A binder at this site on a MerR family transcriptional regulator from Actinocatenispora had to cover aromatic and aliphatic side chains on a largely helical surface while accommodating the arginines, lysine and polar groups among them. Burying nonpolar surface is generally favorable, but burying a charge or hydrogen-bonding group without a partner is costly.

Target sequence: MTELLDIAEVARRSGVSASALRFYERKGLLEADARHGLRRAYRPEVLARLARIRAAQTAGFTLRQIAEILADRPADAALRRLLRDQATTIDAQIERLTEIRDGLRHATTCRHQPLSTCPHFLAAGTDAHR

Starting nanobody sequence: QVQLVESGGGLVQAGGSLRLSCAASGRTFNINGYGWFRQAPGKEREFVAVVDWGQDFIDYAHSVKGRFTISRDNAKNTVYLQMNSLKPEDTAVYYCAVTLIGGFLGQFDYWGQGTQVTVSS

Predicted starting complex, target first:
Amino acid sequence: MTELLDIAEVARRSGVSASALRFYERKGLLEADARHGLRRAYRPEVLARLARIRAAQTAGFTLRQIAEILADRPADAALRRLLRDQATTIDAQIERLTEIRDGLRHATTCRHQPLSTCPHFLAAGTDAHR
Amino acid sequence: QVQLVESGGGLVQAGGSLRLSCAASGRTFNINGYGWFRQAPGKEREFVAVVDWGQDFIDYAHSVKGRFTISRDNAKNTVYLQMNSLKPEDTAVYYCAVTLIGGFLGQFDYWGQGTQVTVSS
């Protein structure tokens, strides 16, 4: 029992425009099932596929890497290394944002005027520390 | 809140070249990709080119393939459009646009105000 969705229905349900759907299909990230009456048709599983693509983009992978991540094969050591490396990149971003947040919190009680004279306000990369 | 500012437009003779730039600025943003679009007087805005942040997924409108090249400098949050072998038909206002990381290339969240390109015969 398979109900097919036309491109307009996929776009409405996923929030992804028809032009984007066609682009991702051309690049091999989506697959239309069959055309019915001159229209592209998709299996409902395309909605989950789009959600996975969105999540992988949000995680910072390129479209080429996403094609590897979503390939219909077991994860190998190379893929696990790719995922681990990206998690490490995200760790660095978290550390940078944490430093910024802490500097902003410090500035709410800092006595330096102007704040640009504060050694702890947005000073990352000015000195080695720790 | 992303601001996009196009530059590099102008008047050029047919067969000439121009390089457009679009600088993205504003609060924190995670740009998935850039697009270039154009709109001639009395016509609908049309797609020109798109590039993802990895620069491995690039596409062009058929009318500009082989003549235009899109590229981006991620450190500067800037996208470029190198336009060679310009034709009078390329006369239009050129707009840059961005897709944020949570979106999909082919739909764009922010747009610039445009830069005029005029190609004289």

All structures and effects were computed, not measured, with each outcome reflecting how a predicted interface was rated. Numbering ran sequentially along each chain.

In the starting nanobody, CDR2 set Trp53 and Phe57 against the target, while Asp56 and Asp59 paired with target arginines. CDR3 placed Phe104 in a mostly nonpolar patch and made backbone hydrogen bonds around it. Each candidate was built on and compared with the reference, the best design up to that point.

The first candidate, carrying Asn32Glu, Trp53Thr and Phe57Val, ranked far lower. Trp53 had rested on target Phe61 and Thr62, and Phe57 on target Phe23, Lys27, Leu29, Leu63 and Arg64, whereas Asn32 only grazed the surface. No reliable pose emerged, possibly because the smaller side chains could not cover the same area.

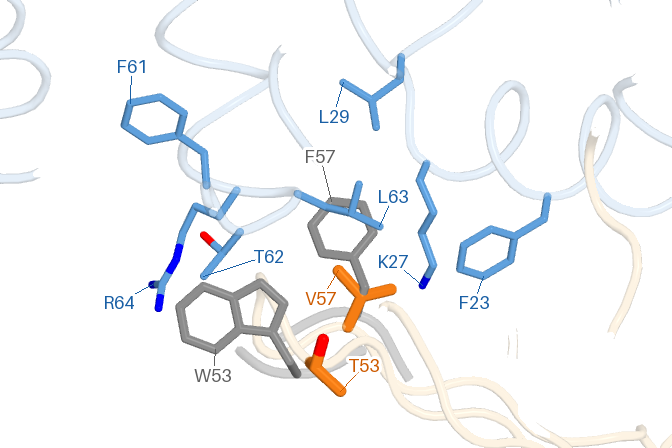
Phe57Val and Trp53Thr are overlaid on the reference pose near target Phe23, Phe61 and Leu63, with old side chains gray, new ones orange and target residues blue. These views use one predicted model apiece and draw its polar contacts as dashes; the text goes by what most predictions agree on, which may be fewer bonds.

Val50Thr, Ile101Leu and Gly106Met together were predicted to boost binding and were carried forward. Met106 kept the backbone hydrogen bond to target Ser19 and added packing on target Ala20 and Phe23. Thr50 still met that phenylalanine, while Leu101 touched target Gln57 and Thr58 more lightly than isoleucine had. Methionine's added nonpolar surface was a plausible cause, although it was not isolated.

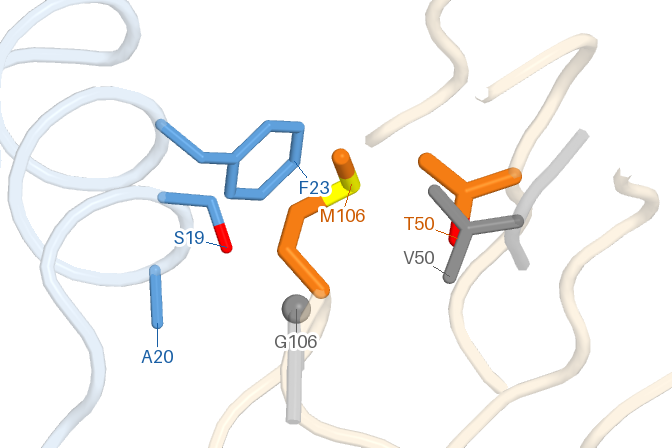
Gly106Met and Val50Thr are shown with target Ser19, Ala20 and Phe23.

Pairing Trp53Asn with Phe104Leu was predicted to be very harmful. Phe104 had lain among target Val16, Tyr24, Leu50, Ile53 and Arg54, a space that leucine might fill less completely. The tryptophan ring was removed too, so the lack of a dependable pose could not be assigned to either alone.

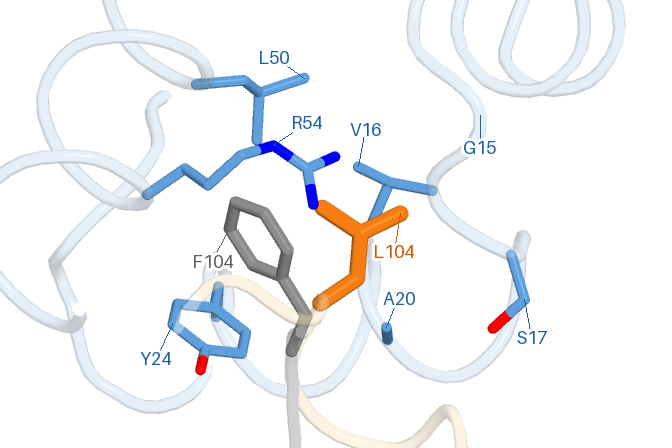
Phe104Leu is overlaid on the reference pose near target Val16, Tyr24, Leu50 and Arg54.

With Ile31Glu and Trp53Asn, the candidate ranked lower. Binder position 31 made no lasting contact in either form. Asn53 retained target Thr62 but lost Phe61, and the bond from Met106 to target Ser19 disappeared. This drop was milder than the preceding one, suggesting that Phe104Leu had added to the earlier loss.

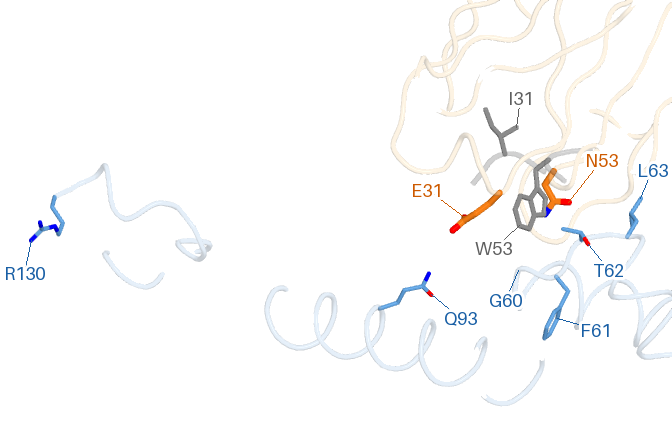
Trp53Asn and Ile31Glu are shown with target Phe61, Thr62 and Leu63.

Asp56Val with Asp59Asn was predicted to diminish binding sharply. Asp56 had formed a salt bridge with target Arg64, and Asp59 with target Arg26. Neutral replacements could not supply this charge pairing, which may explain why the nanobody was no longer placed with confidence.

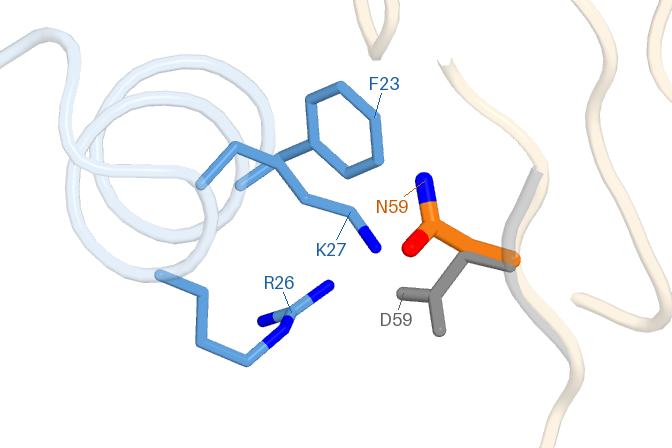
Asp59Asn is overlaid on the reference pose near target Phe23, Arg26 and Lys27.

A candidate combining Gly54Leu, Asp59Pro and Phe104Leu ranked far worse, and its pose was uncertain. Gly54 had only brushed target Thr62, but the other mutations removed the charge facing target Arg26 and the ring beside target Tyr24. Proline may also have strained the backbone.

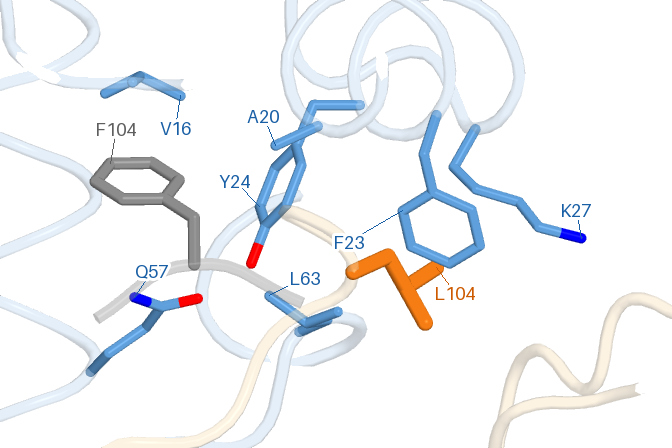
Phe104Leu is overlaid on the reference pose near target Val16, Phe23 and Tyr24.

Asp52Ser, Asp56Gly and Met106Leu were jointly predicted to be very harmful. Asp52 had scarcely reached target Leu63, Asp56 had paired with target Arg64, and Met106 had covered target Ala20 and Phe23. Lost charge pairing and a poorer fit of branched leucine were both possible, but no trustworthy pose was available to distinguish them.

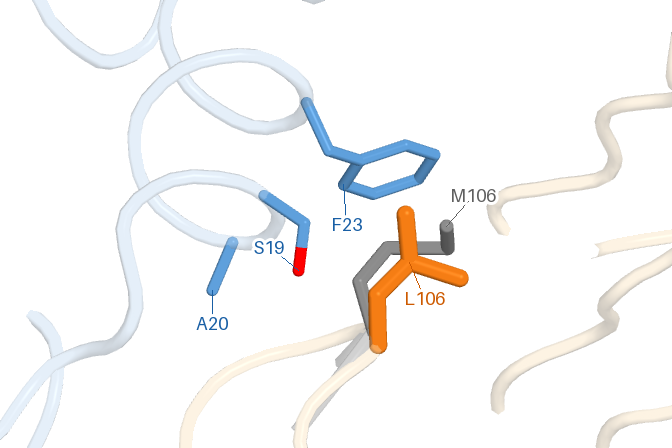
Met106Leu is overlaid on the reference pose near target Ser19, Ala20 and Phe23.

Introducing Leu101Ala and Leu105Ser gave a candidate that ranked much lower and lacked a settled pose. Leu101 had made only marginal contact, whereas Leu105 had packed against target Phe23, Tyr24 and Leu63. A small, polar serine probably suited that hydrophobic surface poorly.

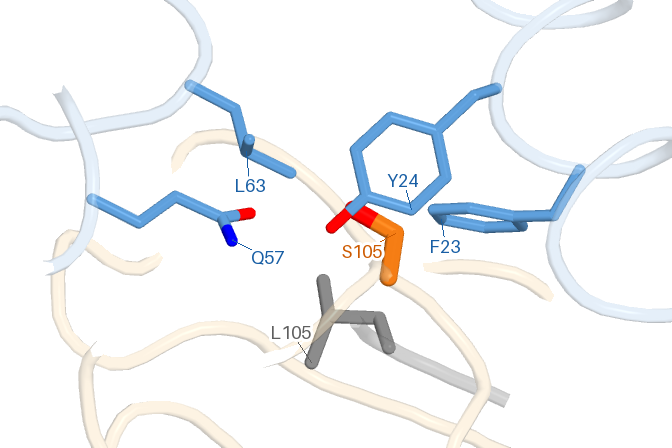
Leu105Ser is overlaid on the reference pose near target Phe23, Tyr24 and Leu63.

Asp56Arg plus Phe57Leu was predicted to diminish binding greatly. The first put a positive charge where aspartate had paired with target Arg64, and the second removed a ring from target Lys27, Leu29 and Leu63. Repulsion and reduced packing remained inferences, since the complex could not be modelled reliably.

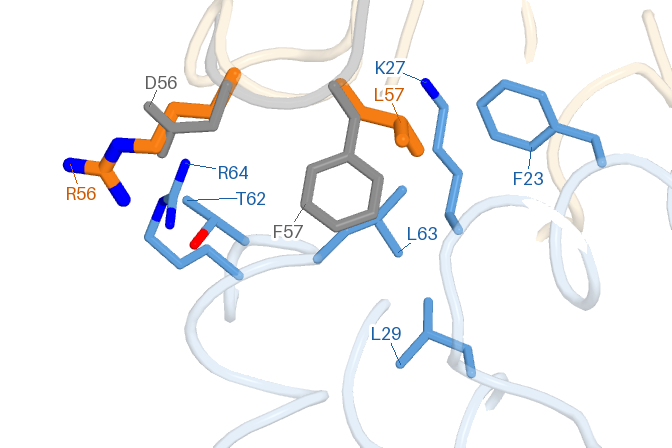
Phe57Leu and Asp56Arg are overlaid on the reference pose near target Lys27, Leu29, Leu63 and Arg64.

The Phe104Tyr and Leu105Ile candidate ranked far lower, with no dependable pose. Tyrosine added a hydroxyl to the ring that had sat by target Val16, Leu50 and Ile53, where it might lack a partner. Isoleucine moved a branch point beside target Phe23 and Tyr24, and this result alone could not separate the two effects.

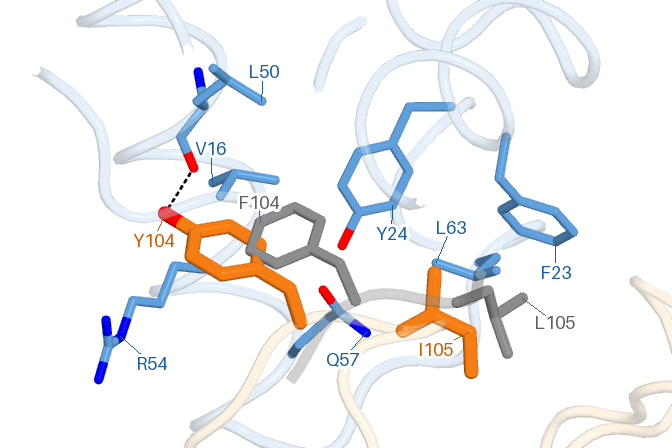
Phe104Tyr and Leu105Ile are shown with target Val16, Phe23, Tyr24 and Leu50.

Leu105Ile with Gln107Glu ranked higher and became the reference. Ile105 lost target Leu63 but kept its packing on target Phe23 and Tyr24 and its backbone bond to the latter. Glu107 gave up the backbone of target Gly15 while gaining another hydrogen bond to target Ser17 and contact with Ala20. Elsewhere, Asn32 gained a hydrogen bond to target Gln57, and Met106 lost its bond to target Ser19. The tolerance of Ile105 here implicated tyrosine in the previous result.

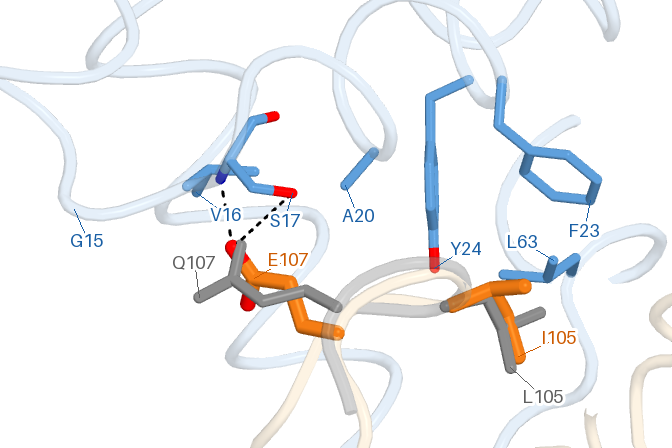
Gln107Glu and Leu105Ile are shown with target Ser17, Ala20, Phe23 and Tyr24.

Asn30Gly and the reversion Glu107Gln were together predicted to be helpful, and both were retained. Gln107 again bonded to the backbone of target Gly15 and Ser17, while Ile105 stopped packing against target Tyr24. Binder position 30 had no persistent contact before or after. Glycine may have altered the loop's shape, but the contacts did not clearly explain the gain.

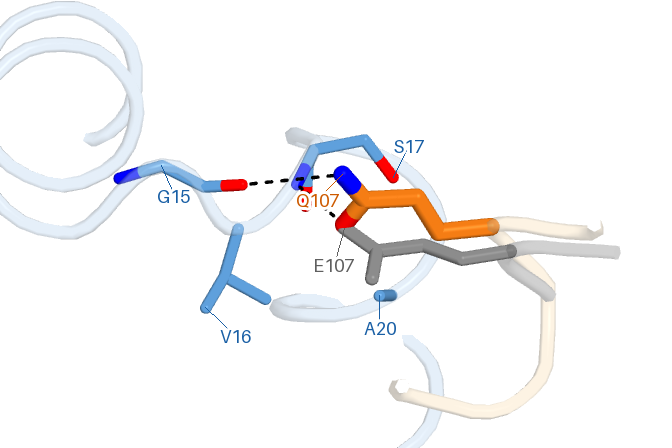
Glu107Gln is shown with target Gly15, Val16 and Ser17.

Restoring the starting CDR3 through Leu101Ile, Ile105Leu and Met106Gly was predicted to be very harmful and left the pose unresolved. Leu101 had contacted target Gln57, and Ile105 target Phe23. Their replacements were isomers, whereas glycine removed the whole side chain lying across target Ser19, Ala20 and Phe23, making it a likely contributor.

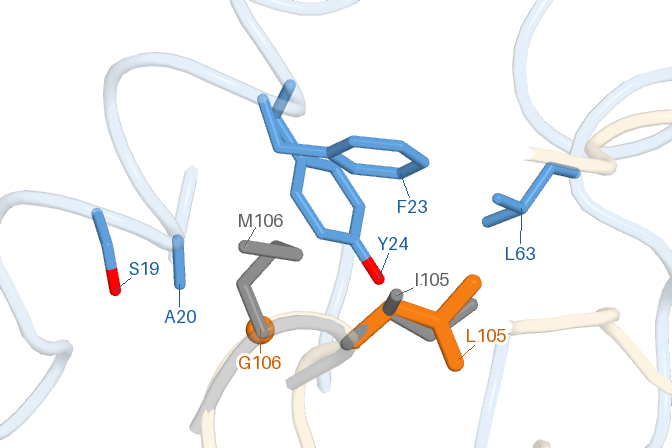
Ile105Leu and Met106Gly are shown with target Ser19, Ala20, Phe23 and Tyr24.

The candidate with Asp59Ser and Gly103Glu ranked much worse and could not be positioned reliably. Asp59 had by then formed salt bridges with both target Arg26 and Lys27, which serine could not replace. Gly103 had bonded to target Gln57 through its backbone, perhaps leaving little room for glutamate.

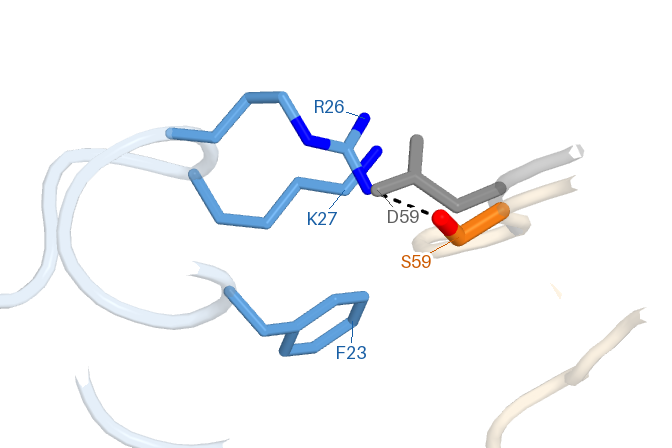
Asp59Ser is shown with target Phe23, Arg26 and Lys27.

Trp53His and Leu101Ser were predicted to diminish binding markedly. Like asparagine earlier, His53 kept target Thr62 but lost Phe61, suggesting that spanning both required a large ring. Ser101 only skimmed target Gln57 and Thr58. Renewed packing of Ile105 on target Tyr24 evidently did not compensate.

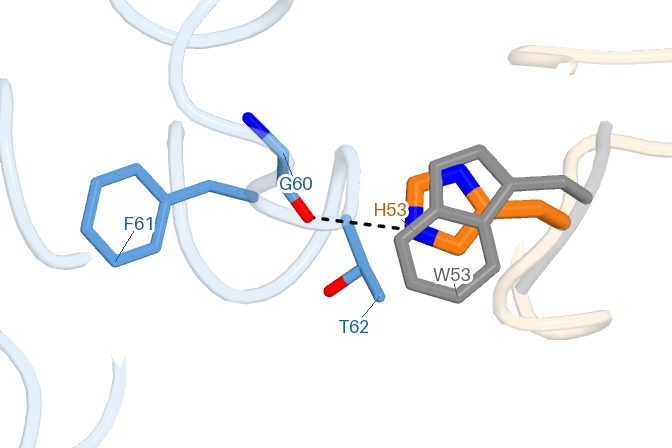
Trp53His is shown with target Gly60, Phe61 and Thr62.

Combined, Trp53Asn, Phe104Leu and Ile105Leu ranked far lower. The rings facing target Phe61 and the target's Val16 and Leu50 patch were again removed, and the side chain on target Phe23 was reshaped. As with the earlier loss of both rings, no credible pose resulted.

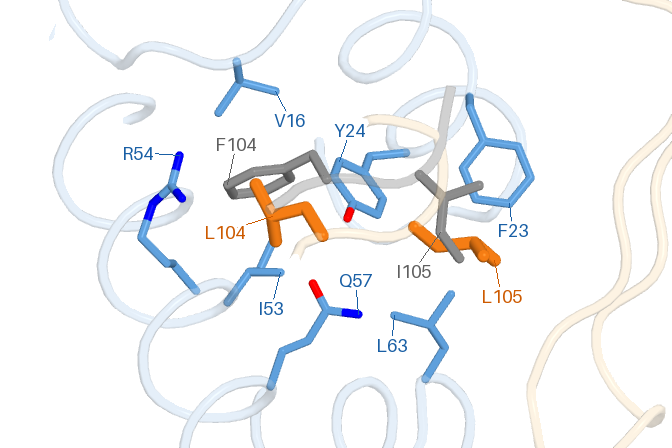
Phe104Leu and Ile105Leu are shown with target Val16, Phe23, Tyr24 and Ile53.

Asp59Glu together with Ile105Glu was predicted to be very harmful, leaving the binding geometry uncertain. Glu59 preserved the charge, but its extra length may have misaligned the salt bridges to target Arg26 and Lys27. Glu105 introduced a carboxylate where a hydrocarbon had met target Phe23, probably a costly group to bury.

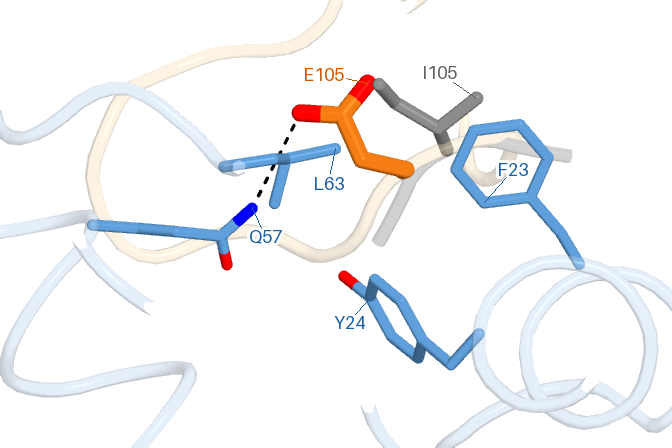
Ile105Glu is shown with target Phe23, Tyr24 and Leu63.

The best design overall was the reference established by Asn30Gly and Glu107Gln. It differed from the start by Asn30Gly, Val50Thr, Ile101Leu, Leu105Ile and Gly106Met and ranked far higher, although its predicted interface was only moderately confident.

Final sequence: QVQLVESGGGLVQAGGSLRLSCAASGRTFGINGYGWFRQAPGKEREFVATVDWGQDFIDYAHSVKGRFTISRDNAKNTVYLQMNSLKPEDTAVYYCAVTLLGGFIMQFDYWGQGTQVTVSS

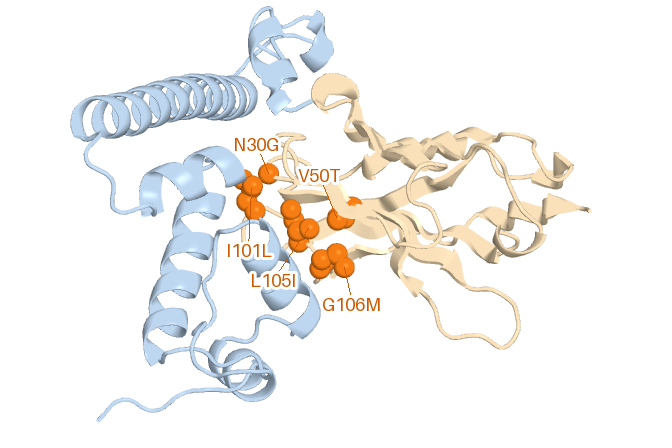
The final complex is shown with the target pale blue, the binder pale orange and side chains that differ from the start as orange spheres.

Because mutations always came in groups, preferences at single positions remained inferences. In CDR2, the predictions favored large aromatics, with Trp53 on target Phe61 and Thr62 and Phe57 on target Phe23 and Leu63. They also favored short acidic side chains, with Asp56 facing target Arg64 and Asp59 facing target Arg26 and Lys27. In CDR3, they favored Phe104 in the nonpolar patch, hydrophobic Ile105 and Met106 around target Phe23, and Gln107 bonding to the target backbone, while Gly102 and Gly103 supplied backbone bonds to target Arg54 and Gln57. They disfavored shrinking the aromatics, neutralizing or reversing the paired aspartates, stripping the side chain from binder position 106, and placing polar groups at binder positions 104 and 105.